The surface our binder covers is a mostly helical patch, where nonpolar side chains lie among charged ones. It belongs to a Fis family transcriptional regulator from Cyanophyceae.

Here is the target: MEPISMIIAALSAGAIAATKDTAGTAVKDAYQGLKTLIKKKFEGDVLGQAMVDAKPEEIKQAEGLLKDKITKAGADQDQEIIKVAQDLLEKVKEQPGGQEIINQTQTNTMSGNTVGGNVNFAPTVQNQG

And here is the starting minibinder, 63 residues long: SKRDTMRNYEEALALARELGIDEDEVDEAIRILAQEMGNPLSAIRILLKFLRRLVAKIRAANN

No affinity experiment backs what follows; structures and outcomes alike are predictions.

The binder's second helix lays Ala29, Ile32 and Leu33 against target Leu65. From its third helix, Phe50 and Leu54 cover the area around target Leu47, and Arg53 forms a salt bridge with target Glu58. We compare each variant with the baseline, the best design so far.

With E25K+I32T+F50Y+L51P, predicted affinity falls sharply. Binder Glu25 had paired with target Lys69, while Ile32 and Phe50 supplied packing; now no reliable complex emerges. Proline may disrupt the third helix, but we cannot separate the four effects.

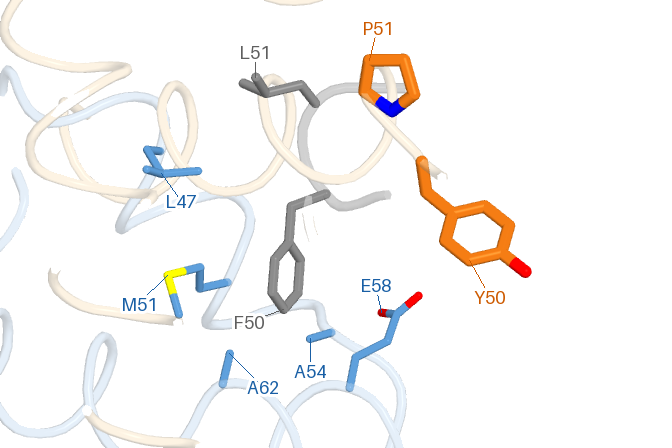
F50Y+L51P overlaid on the baseline pose near target Leu47, Met51 and Glu58, with old side chains gray, new ones orange and target residues blue. Only one of the repeated predictions is pictured each time, with dashes for its possible hydrogen bonds; a bond that most other predictions lack is treated as absent in the text.

L19Y+I32K+F50V+R53K also gives far lower predicted affinity. This binder cannot be placed with confidence either. Putting a charge where Ile32 met target Leu65 could hurt, as could disturbing the Arg53 salt bridge.

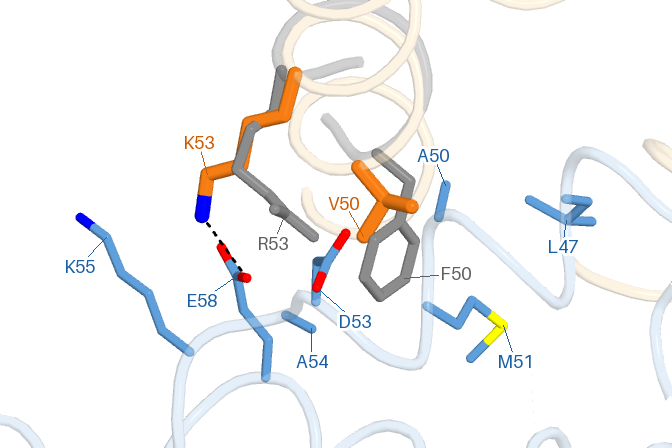
F50V+R53K beside target Leu47, Ala50 and Glu58.

F50G leaves predicted affinity about level, and the baseline stays. The ring had touched target Leu47, Met51, Ala54 and Glu58, whereas glycine makes no lasting contact. The contacts do not explain why this costs so little.

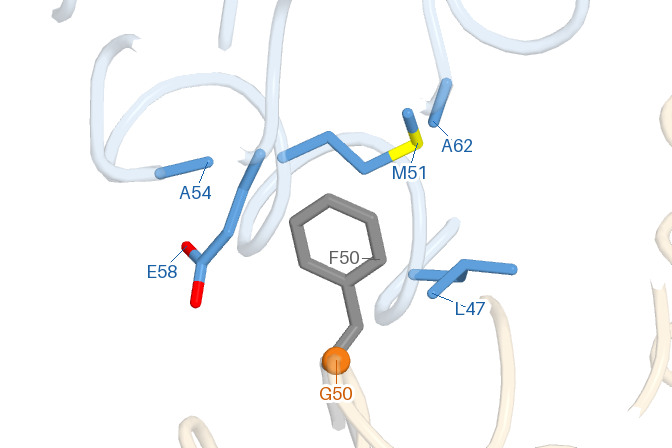
F50G facing target Leu47, Met51 and Ala54.

For K49N+L51W, predicted affinity is lower. Binder Lys49 had rested against target Glu58, and Leu51 had no persistent partner on the target. The new pose is too uncertain to show which substitution is responsible.

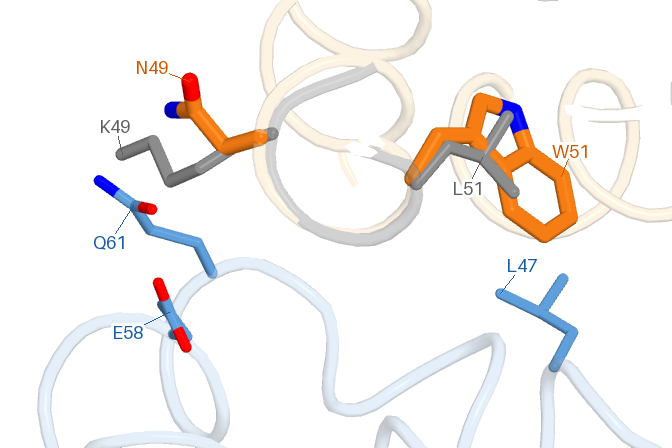
K49N+L51W overlaid on the baseline pose near target Leu47, Glu58 and Gln61.

K49V raises predicted affinity and becomes the baseline. Valine only grazes target Glu58, while binder Ile46 now settles against that residue; the bridge from binder Glu25 to target Lys69 is lost. Perhaps a compact nonpolar side chain lets its neighbor fit better.

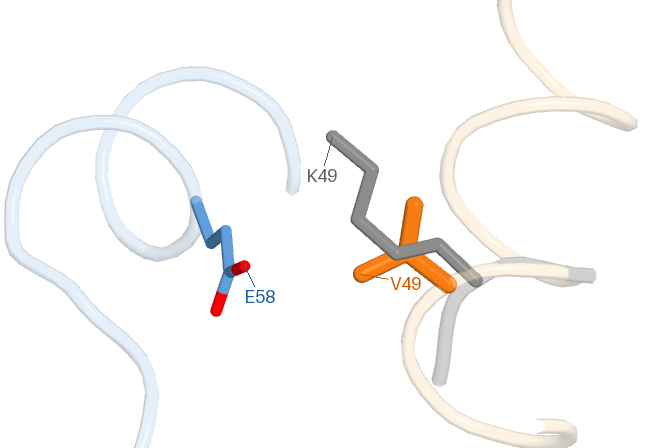
K49V beside target Glu58, with the earlier binder overlaid on the new pose.

With L33W, predicted affinity falls steeply. Leucine had fitted against target Ala62 and Leu65, and tryptophan yields no dependable pose. Its double ring is probably too large for that space.

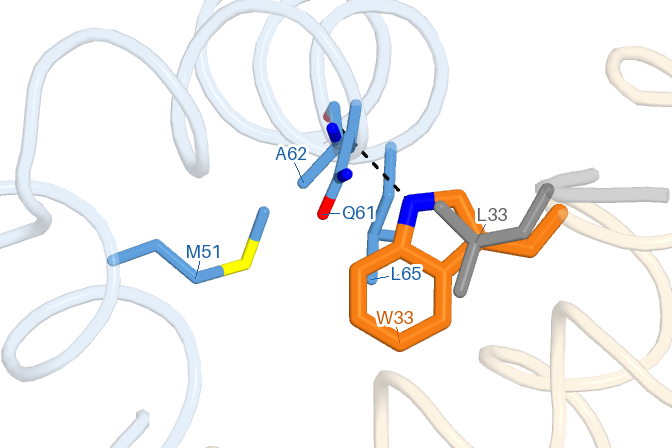
L33W among target Met51, Gln61, Ala62 and Leu65.

L19W+A29P+E36K+M37S lowers predicted affinity. Binder Lys36 replaces a repulsion from target Glu63 with a salt bridge, Trp19 leans on target Val46, and Pro29 reaches target Leu47. But Ser37 loses methionine's contact with target Gln61, and the binder shifts. That loss, or proline straining the helix, may outweigh the added contacts.

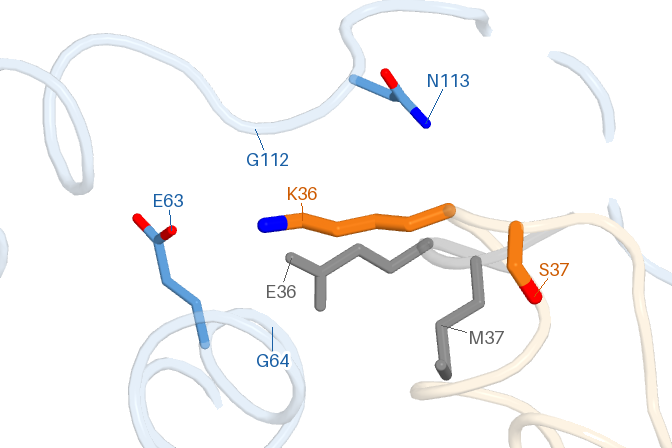
E36K+M37S near target Glu63 and Gly64, with the earlier binder overlaid on the new pose.

With L54I, predicted affinity rises, and we carry it forward. Both isomers touch target Val46 and Ala50, so isoleucine's shape may simply suit this nonpolar spot better. Binder Glu25 also regains its bridge to target Lys69.

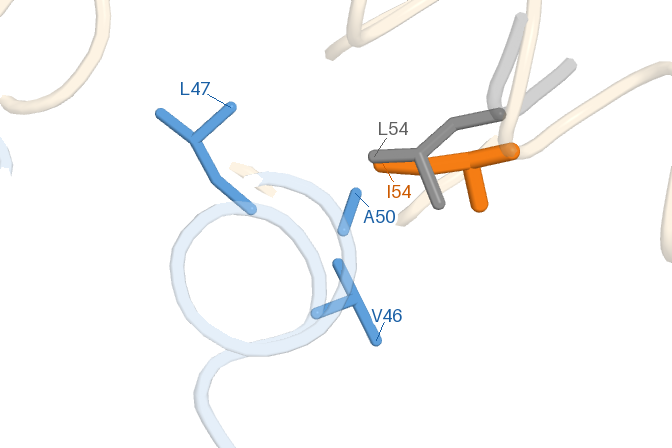
L54I against target Val46, Leu47 and Ala50.

R53Y+I54V makes predicted affinity much lower. Tyrosine contacts target Ala50 and hydrogen-bonds to target Asp53, but gives up the salt bridge to Glu58. Valine keeps target Val46 and no longer reaches Ala50, and the binder's Glu25 bridge goes too. Lost charge pairing and thinner packing could both contribute.

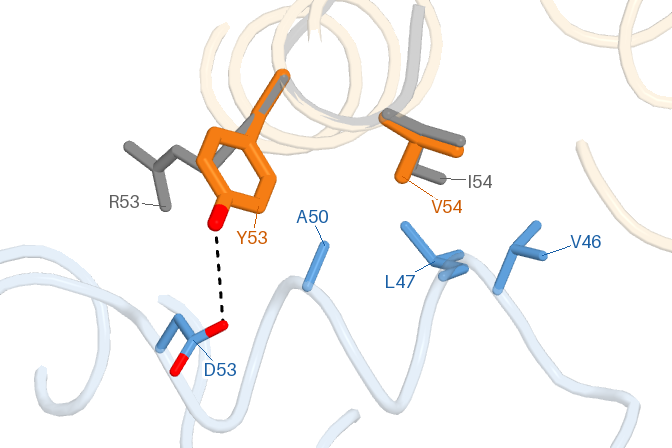
R53Y+I54V near target Val46, Ala50 and Asp53, with the earlier binder overlaid on the new pose.

For A29L, predicted affinity falls. Leucine keeps target Leu65 and adds Leu47, yet binder Ile21 loses target Val46 and binder Glu25 loses target Lys69. Extra bulk here seems to unsettle neighboring contacts.

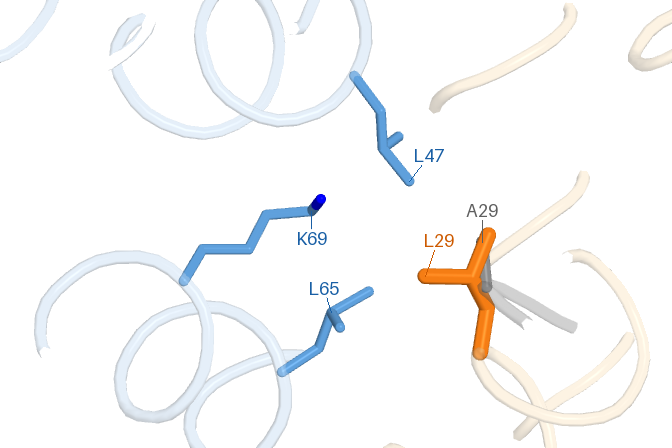
A29L beside target Leu47, Leu65 and Lys69.

F50R brings a large fall in predicted affinity. Phenylalanine had occupied a mostly nonpolar patch including target Leu47, Met51 and Ala62; with arginine, the pose is uncertain. Since glycine was tolerated, burying a charge is a likelier problem than losing the ring.

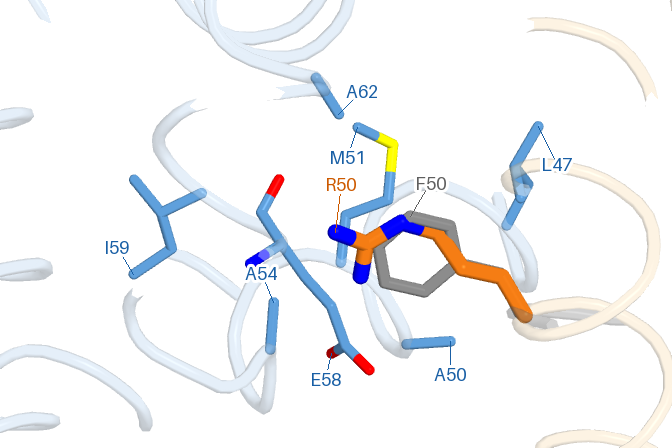
F50R overlaid on the baseline pose near target Leu47, Met51 and Ala62.

With L19G+E36Q, predicted affinity is far higher, giving a new baseline. Binder Glu36 had only brushed target Gln61 and Gly64, whereas glutamine hydrogen-bonds to the backbone of both. Its amide can donate hydrogen bonds and brings no negative charge near target Glu63. Position 19 skims target Val46 before and after, so glutamine is the more plausible cause, though it is not tested alone.

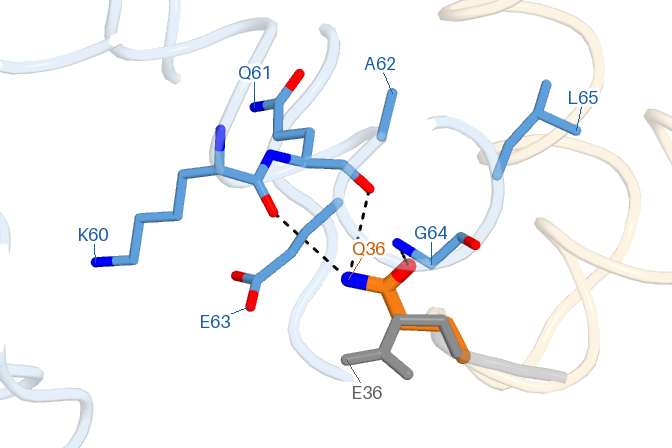
E36Q near target Gln61, Glu63 and Gly64, with the earlier binder overlaid on the new pose.

After D4E, predicted affinity is essentially unchanged, and we keep Asp4. Neither acid at this first-helix position holds a contact with the target.

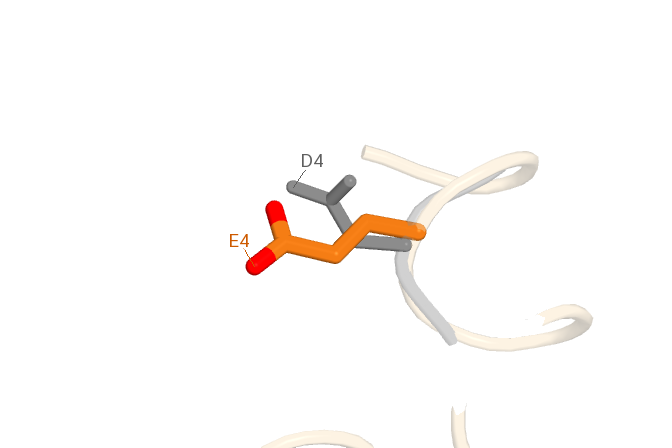
D4E, with the earlier binder overlaid on the new pose and no target residue near enough to draw.

A29S+M37L+N39T+I46M raises predicted affinity, and all four join the baseline. Binder Leu37 sits more fully against target Gln61 than methionine did. Ser29 retains target Leu65, Met46 retains target Glu58 and Gln61, and Thr39, in a loop, stays off the interface. Binder Gln36 also gains a hydrogen bond to the backbone of target Glu63. The benefit may be shared among these adjustments.

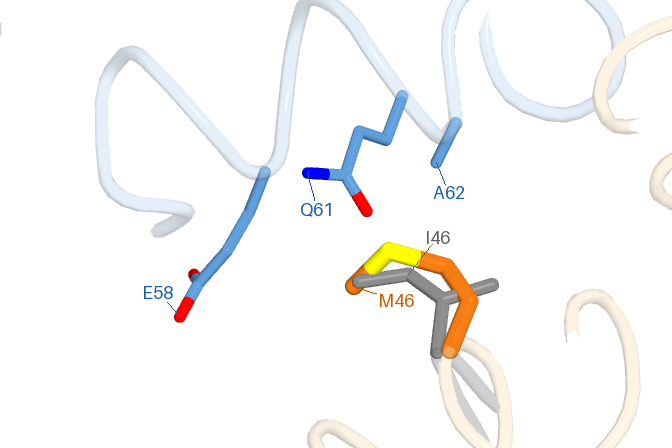
I46M beside target Glu58, Gln61 and Ala62.

With V49W, predicted affinity is lower. Tryptophan presses on target Glu58, which valine hardly reached, and binder Arg53 loses its bridge to that residue. This fits the idea that position 49 does best leaving room for its neighbors.

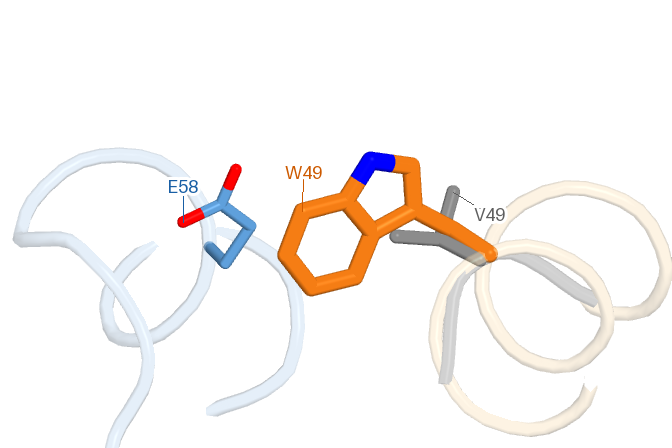
V49W beside target Glu58, with the earlier binder overlaid on the new pose.

For R53V, predicted affinity falls a long way. Valine touches target Ala50 but cannot pair with Glu58, and the binder moves. This single substitution suggests that arginine's salt bridge helps hold the pose.

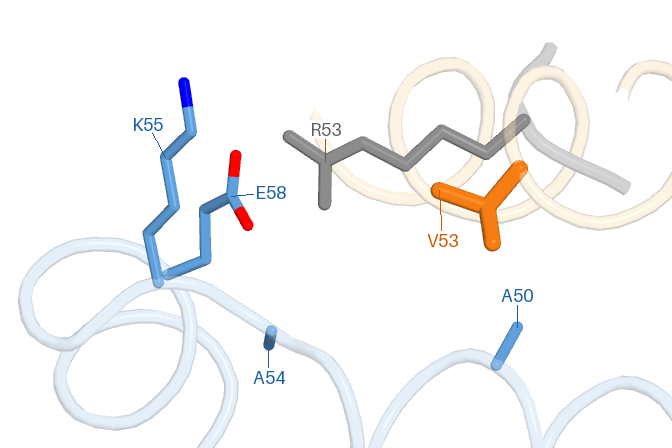
R53V near target Ala50, Lys55 and Glu58.

The best design overall therefore carries L19G+A29S+E36Q+M37L+N39T+I46M+K49V+L54I, with a confidently modelled interface and far higher predicted affinity than the start.

Its sequence is: SKRDTMRNYEEALALAREGGIDEDEVDESIRILAQQLGTPLSAIRMLLVFLRRIVAKIRAANN

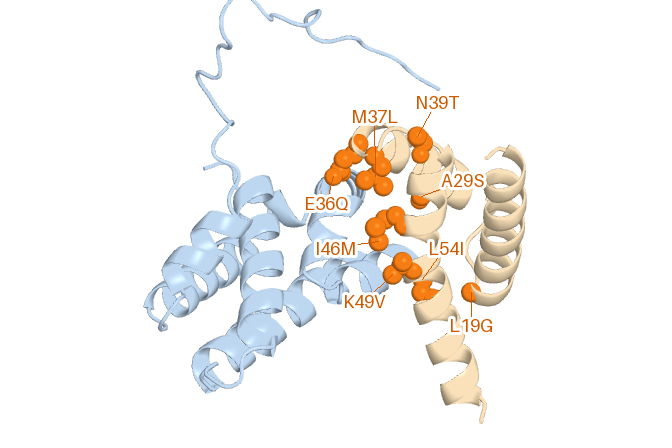
The whole final complex, with the target pale blue, the binder pale orange and side chains that differ from the start as orange spheres.

So what does this target want? The predictions favor a nonpolar core of moderate bulk: binder Ile32 and Leu33 on target Leu65, and binder Ile21 and Ile54 on target Val46 and Leu47. Around it, they favor arginine at binder position 53 to pair with target Glu58. Glutamine at 36, bonding to the target backbone, and Leu37 and Met46, covering target Gln61, are favored too, though only tested in combinations.

The models also prefer a small residue at binder position 29 and a compact one, valine, at 49. Position 50 accepts phenylalanine or even glycine, but arginine there is disfavored. So are tryptophan at 33 or 49 and, less certainly, proline within the helices. Added contacts do not reliably raise predicted affinity, especially when a salt bridge is lost in exchange.